The target is a Uma2 family endonuclease from Streptomycetaceae.

Target sequence: MRTGPFLCSAPGGGVRSYDARVEILDGEIIVQAGPMMLHDLPGRKLVRETPEPFEAWNGRRVLIGEEDKPRPDAVVIRARDWSDGMRDVPSSIVLAVFEVVSGGWVAVRRDYEDKRGKYQDAGIPVYVIIDPRIGEWLVLRLEGGKYEESDRGLFGEPIRLPEPLGYTVPTLSYHRYPAGS

Starting minibinder: VNAADIREITITPEDGRVRVDVEDDDGNIETYTAPVTQAQVERMYDAADRNDGVSLSAIARSLADLLSDSPPLRRLFEGLAEYAERQEARLRR

Here is the predicted structure of the unmutated complex.
Amino acid sequence: MRTGPFLCSAPGGGVRSYDARVEILDGEIIVQAGPMMLHDLPGRKLVRETPEPFEAWNGRRVLIGEEDKPRPDAVVIRARDWSDGMRDVPSSIVLAVFEVVSGGWVAVRRDYEDKRGKYQDAGIPVYVIIDPRIGEWLVLRLEGGKYEESDRGLFGEPIRLPEPLGYTVPTLSYHRYPAGS
Amino acid sequence: VNAADIREITITPEDGRVRVDVEDDDGNIETYTAPVTQAQVERMYDAADRNDGVSLSAIARSLADLLSDSPPLRRLFEGLAEYAERQEARLRR
Repeated sequence: MRTGPFLCSAPGGGVRSYDARVEILDGEIIVQAGPMMLHDLPGRKLVRETPEPFEAWNGRRVLIGEEDKPRPDAVVIRARDWSDGMRDVPSSIVLAVFEVVSGGWVAVRRDYEDKRGKYQDAGIPVYVIIDPRIGEWLVLRLEGGKYEESDRGLFGEPIRLPEPLGYTVPTLSYHRYPAGS
Repeated sequence: VNAADIREITITPEDGRVRVDVEDDDGNIETYTAPVTQAQVERMYDAADRNDGVSLSAIARSLADLLSDSPPLRRLFEGLAEYAERQEARLRR
């Protein structure tokens, strides 16, 4: 039996997605046009490849506070922690956040500085930044209330996630943005 | 600013006004300001909550309506909505 319409609603190849991506950070509303498919590829892979007892979700806002509702590219929770009717994810159940850096100086600073601070203060154990501009990834782990670098590497090298996750994420399929992006 | 070139829009409410920063694909930023009431600010947050993950045209239409007393902002968001509607139609083909 074929399932609902969402099986065939994938974004068009090579063009921006036109679903709205909306975040609230420090009371500012941020509306993004859909990114290139290369930006979205790591998050899609995470959804398909994250092992039990964990689940990765794309496109979910993380509820940190009324003025802080970031929308990371992926969140990882324990599979048993989501419930029927959940739309946005409370920060208290988030084990890891993945951000894929898009182009633009504002977006870069947001991922490396502003969101790092917000996720740290929310107590999220692991923050992973995937940067297709330079083909690199960075893993930050919460230690005593502060993010410390746990690991870093290049696309092609697997991301070894620290506790409480403890699994690896392949990156052979990740690609750098084309020149001029 | 041409709607096709918009990468990101940041909407910053400030005491009695809103600042709207529009970043294009080249990283250039154009800034608009307009007066707003607190009721309009609350409705902008409601629109953001309602339209996350829905469609760019829907939030752009909502913002055009909410900011219609500022012709430059109304035109910006109407232009974005029209562009987004055309792209959304093409994706369904």

Every structure and outcome here is computed, so each verdict reflects a modelled interface and not a laboratory measurement.

M44Y is a predicted loss for binding relative to the starting design, which serves as the baseline. In the binder's first helix, M44 only grazes target I29. Tyrosine packs against that residue, but binder I11 loses its own packing there, and contacts rearrange around binder D52. The ring may be displacing a useful neighbour, although bulk need not be the whole explanation.

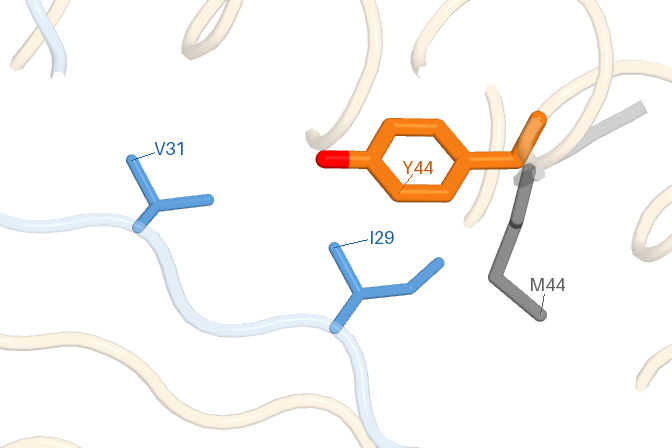
M44Y beside target I29 and V31, with the old side chain in gray, the new one in orange and target residues in blue. Throughout, dashed lines are the polar contacts of just the one model drawn; a bond that most other predictions lack is treated as absent in the text.

The modelled interface after M44Q is plausibly less stable than the baseline's. Glutamine makes no lasting target contact, and the binder shifts. Its Q38 and V41 now reach target I29, while I11 loses that residue and Y45 lets go of target G27. Both replacements of M44 cost the packing between I11 and I29, suggesting that methionine supports this arrangement while hardly touching the target itself.

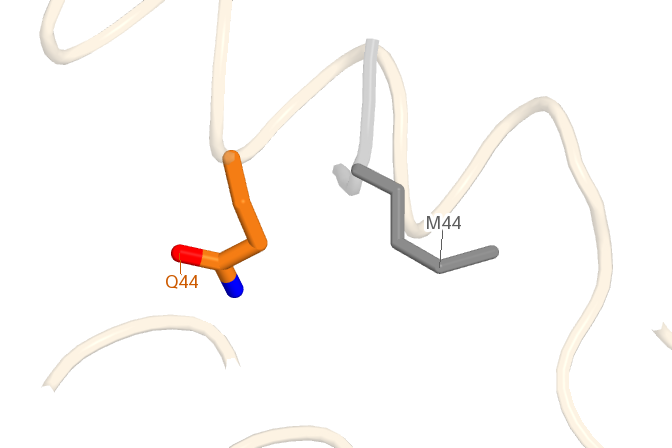
M44Q, with the old binder overlaid on the new pose and no target residue near enough to draw.

The binder bearing D25E is predicted to stick to the target about as well as the baseline. D25, in a binder loop, forms a salt bridge with target R16. The longer glutamate keeps the charge but finds no consistent partner, so that bridge appears dispensable. The baseline keeps D25.

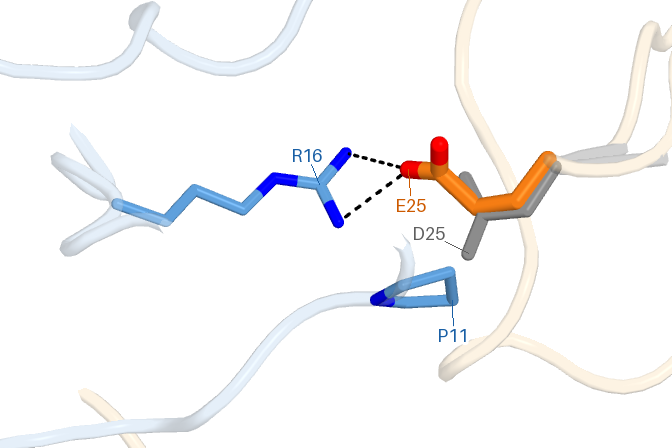
D25E near target P11 and R16, with the old binder overlaid on the new pose.

I9R sharply lowers predicted affinity. Position 9 lies in the binder's first strand and pairs backbone to backbone with target V31. Arginine preserves that pairing, yet the pose moves, binder T12 loses its hydrogen bond to target E28, and binder D52 separates from target V22. A long, charged side chain probably fits poorly beside the nonpolar V31, even when its backbone still bonds.

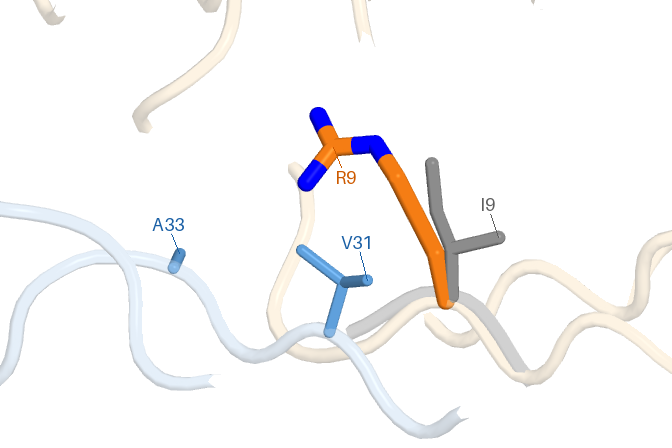
I9R beside target V31 and A33.

The mutant with L91A roughly matches the baseline in predicted binding. L91, near the end of the binder's third helix, rests against target Y18, and alanine gives up that contact. Several other binder residues also touch Y18, which may be why leucine is not missed. The replacement is not carried forward.

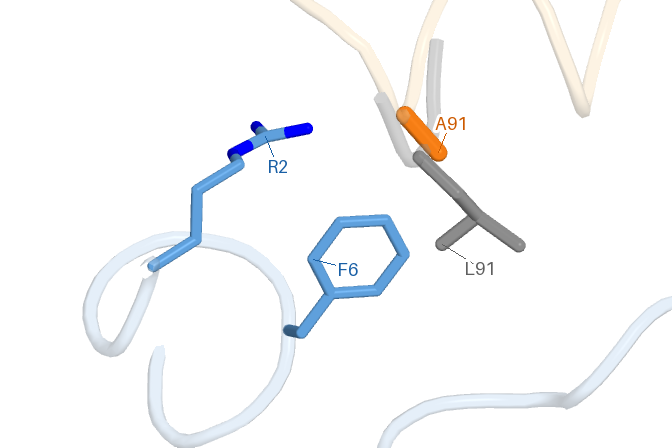
L91A with target R2 and F6, the old binder overlaid on the new pose.

E88V is about neutral for predicted binding and is not kept. At this third-helix position, both glutamate and valine lie against target Y18, so the contact does not seem to need a charge. Binder L56 gains packing on target A20, while binder G53 loses its backbone bond to A20 and D52 leaves target V22. That last loss also occurs with M44Y and I9R, so it is unlikely to explain their results alone.

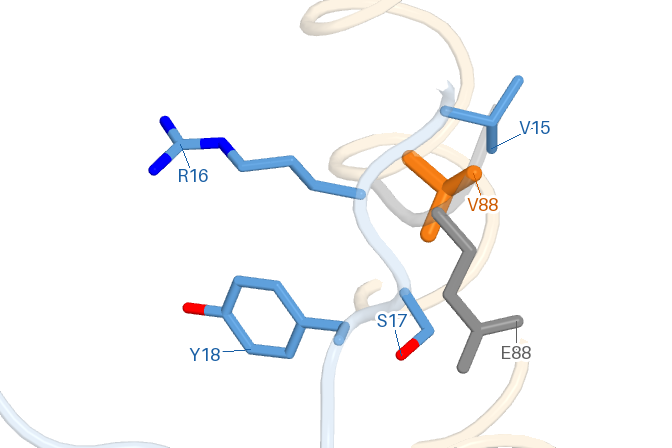
E88V beside target V15, R16, S17 and Y18.

With S55T, the modelled interface is plausibly more stable, and this mutant becomes the baseline. Position 55 sits in the loop leading into the binder's second helix, where serine and threonine alike only brush target Y18, D19 and A20. The backbone bond from binder G53 to A20 actually disappears, so the contacts do not explain the gain. Threonine's branched side chain might steady the loop, but that is conjecture.

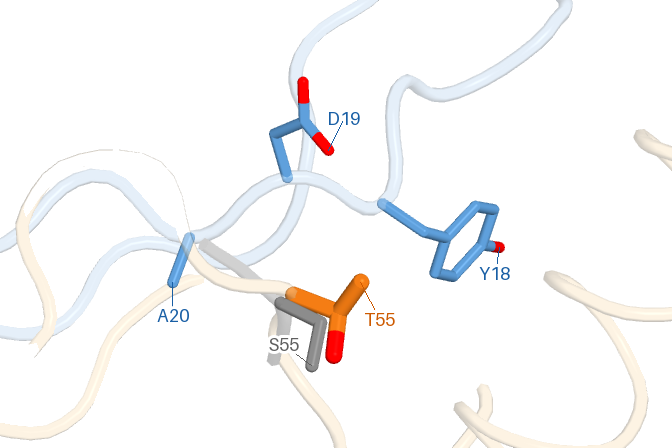
S55T next to target Y18, D19 and A20.

The binder bearing E23K is expected to stick less well than the new baseline. E23, in the binder's second strand, lightly touches target G104, W105 and V106. Lysine packs against W105 but also brings a positive charge close to target R110. Repulsion from that arginine probably outweighs the added packing.

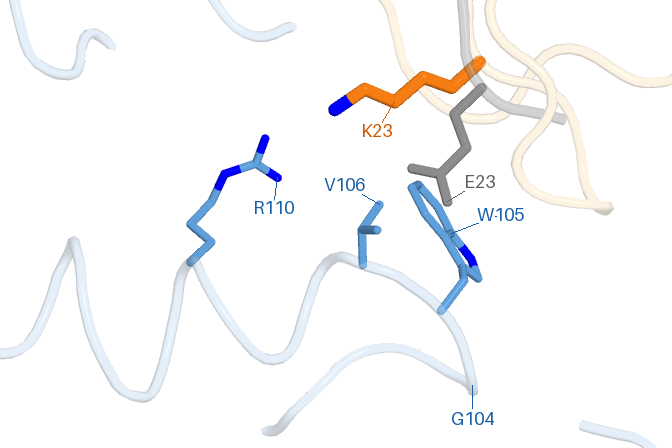
E23K near target G104, W105, V106 and R110.

A58E leaves predicted affinity essentially unchanged. Neither alanine nor glutamate at this position in the binder's second helix stays in contact with the target. The added charge apparently has nothing there to attract or repel, and the baseline keeps alanine.

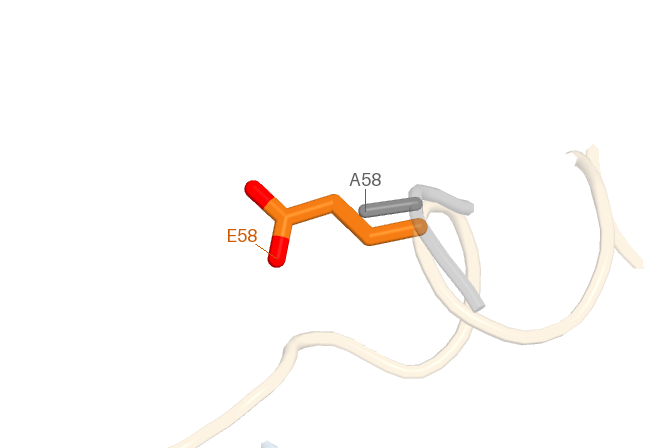
A58E, with no target residue near enough to draw.

The mutant with N51P is predicted to outbind the baseline and takes its place, with S55T retained. N51, in the loop after the binder's first helix, has no stable target contact. Proline packs against target R87, and its backbone accepts a hydrogen bond from target R71. Nearby, binder D49 gains packing on target I24 and K69, and the backbone of binder R50 bonds to target R61. Proline restricts backbone rotation, so it may hold the loop in a shape that suits this basic patch.

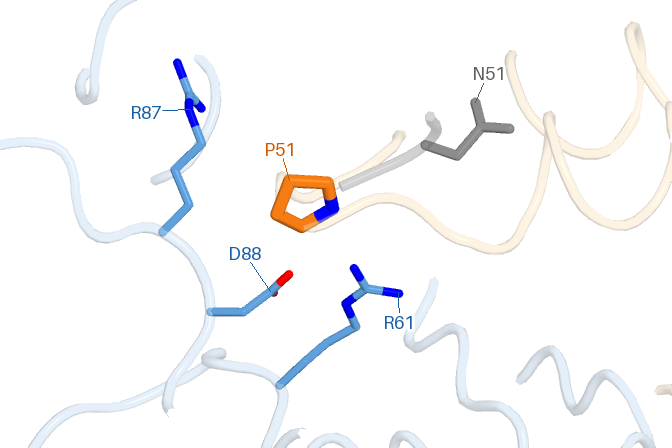
N51P near target R61, R87 and D88, with the old binder overlaid on the new pose.

A58E, now made on the baseline carrying both S55T and N51P, is neutral for predicted binding. Position 58 still has no regular partner on the target, and alanine stays. Binder P51 picks up packing on target D88, while binder R50 loses its backbone bond to target R61. That bond can evidently go without an obvious penalty.

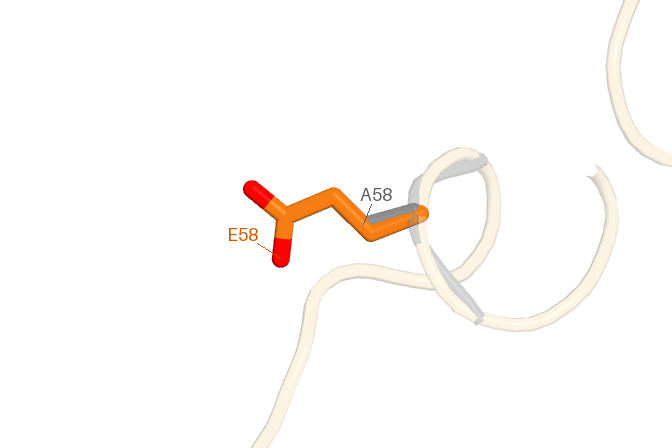
A58E on the updated baseline, with no target residue within drawing range.

After D49K, the modelled interface is plausibly far less stable. D49, in the same binder loop as P51, forms salt bridges with target R61 and K69, although it also lies near the acidic target E66. Lysine keeps the packing on target I24 and K69 and gains a backbone bond to R61, but it cannot make those bridges. The backbone bonds from binder R50 and P51 to target R71 go too. Losing the negative charge probably undermines the loop's hold on this patch.

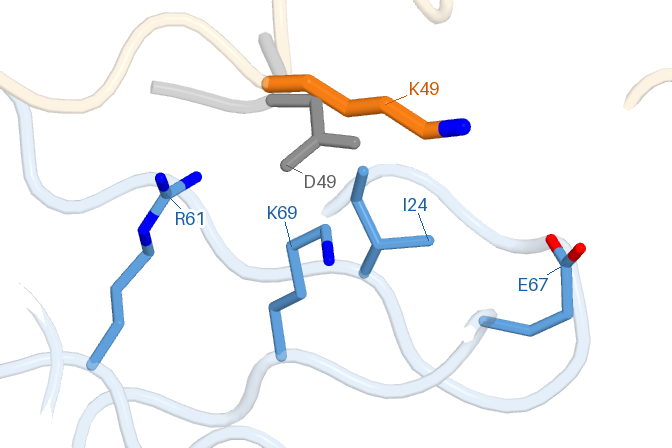
D49K among target I24, R61, E67 and K69.

The binder bearing A48S is predicted to hold the target about as well as the baseline. Alanine at this first-helix position packs against target I29, and serine does the same. A small side chain seems sufficient, and the hydroxyl brings no evident advantage, so A48 remains.

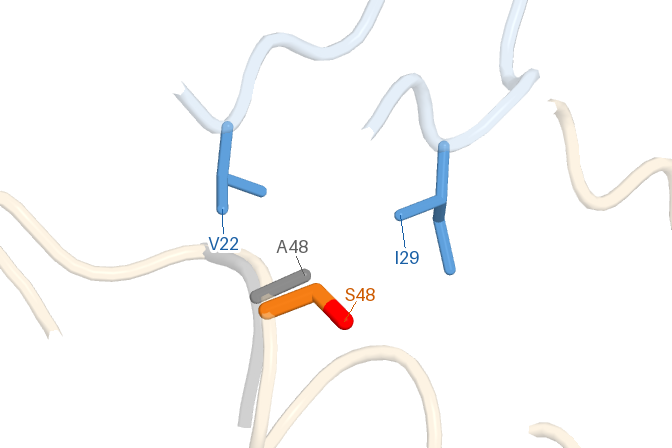
A48S beside target V22 and I29.

D49Y brings a steep fall in predicted affinity. Tyrosine lies against target R61 and K69, but the aspartate's salt bridges to them are gone, along with its packing on target I24. Since a neutral ring and a positive lysine both fare so poorly, the missing carboxylate is a likelier common cause than charge repulsion.

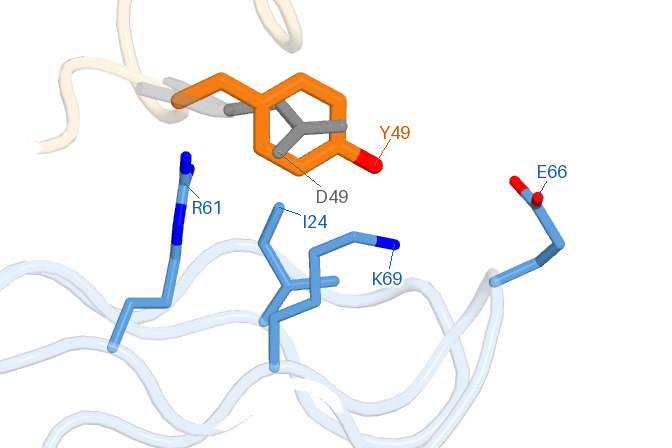
D49Y among target I24, R61, E66 and K69.

L91A, repeated on the current baseline, gives a mutant that about matches it in predicted binding. Leucine's packing on target Y18 gives way to a glancing contact between alanine and target V15. As on the starting design, the larger side chain seems to contribute little, and the baseline is unchanged.

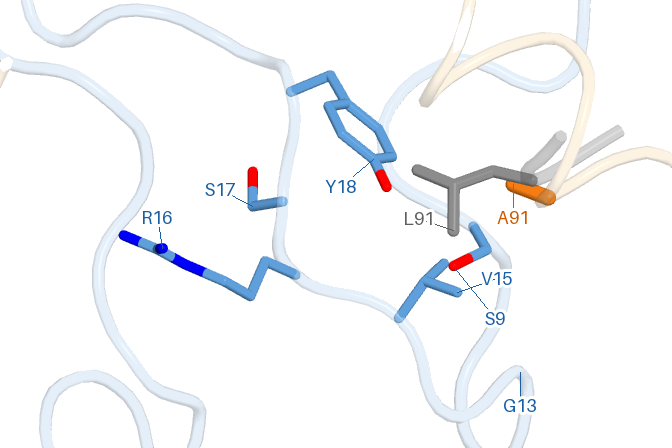
L91A near target V15, R16, S17 and Y18.

E88F is a large predicted loss for binding. Phenylalanine packs on target Y18, as glutamate does. Binder R50 loses its backbone bond to target R61, but that also happens harmlessly with A58E, so the contacts leave the drop unexplained. Because the smaller valine is tolerated here, albeit on an earlier baseline, the ring's bulk is a possible cause.

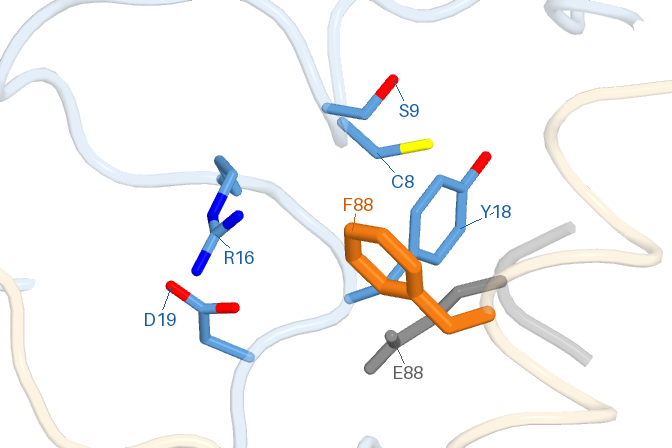
E88F near target R16, Y18 and D19.

The modelled interface with L91Y is plausibly as stable as before. Tyrosine takes over leucine's packing against target Y18 with no other change in contacts. Alanine, leucine and tyrosine all perform similarly, which suggests that this end of the helix is indifferent to side-chain size. L91 stays.

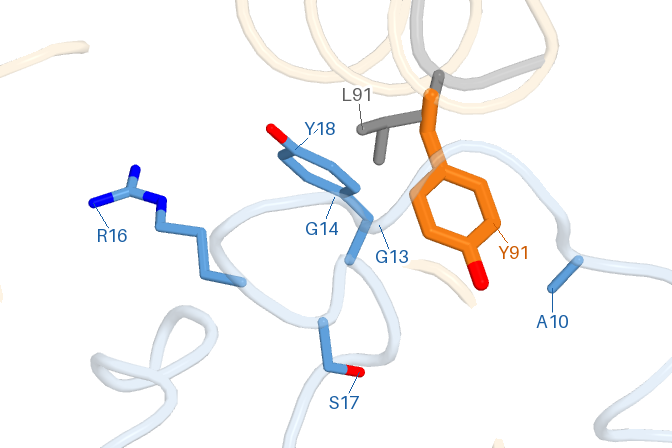
L91Y near target R16, S17 and Y18.

The binder bearing L56Q is predicted to stick less well than the baseline. L56, at the start of the binder's second helix, bonds through its backbone to target Y18 and packs against target Y18, A20 and A33. Glutamine keeps the backbone bond and the contact with A20 but loses the packing on Y18 and A33. Its polar amide is probably a poor substitute for leucine among these largely nonpolar neighbours.

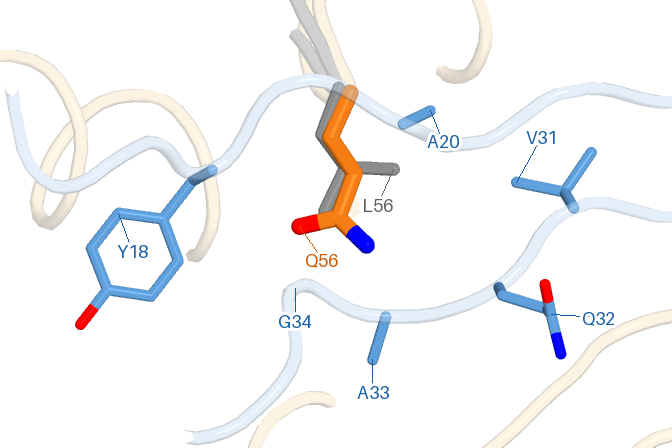
L56Q near target Y18, A20, V31 and A33.

The best design overall carries S55T and N51P, each an improvement when introduced, and is predicted to bind far better than the starting design, with a confidently modelled interface.

Final sequence: VNAADIREITITPEDGRVRVDVEDDDGNIETYTAPVTQAQVERMYDAADRPDGVTLSAIARSLADLLSDSPPLRRLFEGLAEYAERQEARLRR

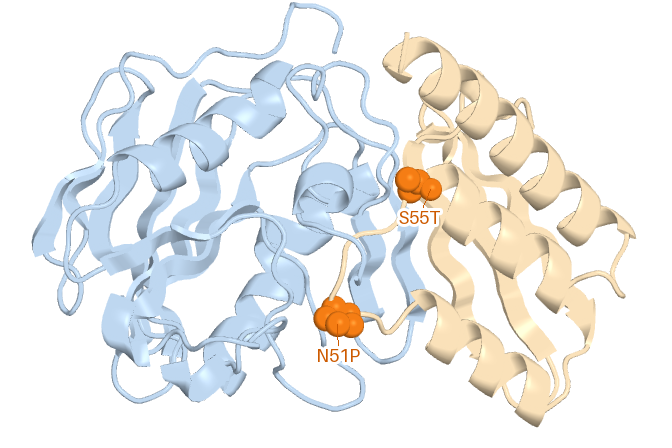
The final complex, with the target in pale blue, the binder in pale orange and the side chains that differ from the start as orange spheres.

For this target, the predictions favor a binder strand that pairs with target I29 and V31 through the backbones of binder I11 and I9, with a nonpolar side chain at position 9. Alongside, binder E8 meets target Q32 and R110, and binder T12 bonds to target E28, though neither is tested directly. The first helix covers target I29 with Y45 and a small residue at 48, and methionine is preferred at 44.

The target's basic patch of R61, K69, R71 and R87 appears to want an acidic side chain at binder position 49 and a loop that offers backbone oxygens, helped by proline at 51. Along target Y18 and A20, the predictions favor threonine at binder position 55 and a hydrophobic leucine at 56. Binder positions 25, 58 and 91 tolerate the replacements tried, with no gain.

The predictions argue against removing the charge of binder D49, placing arginine at 9 or phenylalanine at 88, making position 56 polar, or putting a positive charge at 23, close to target R110. Extra packing alone is a poor guide, since both M44Y and E23K add it and are still predicted to weaken binding.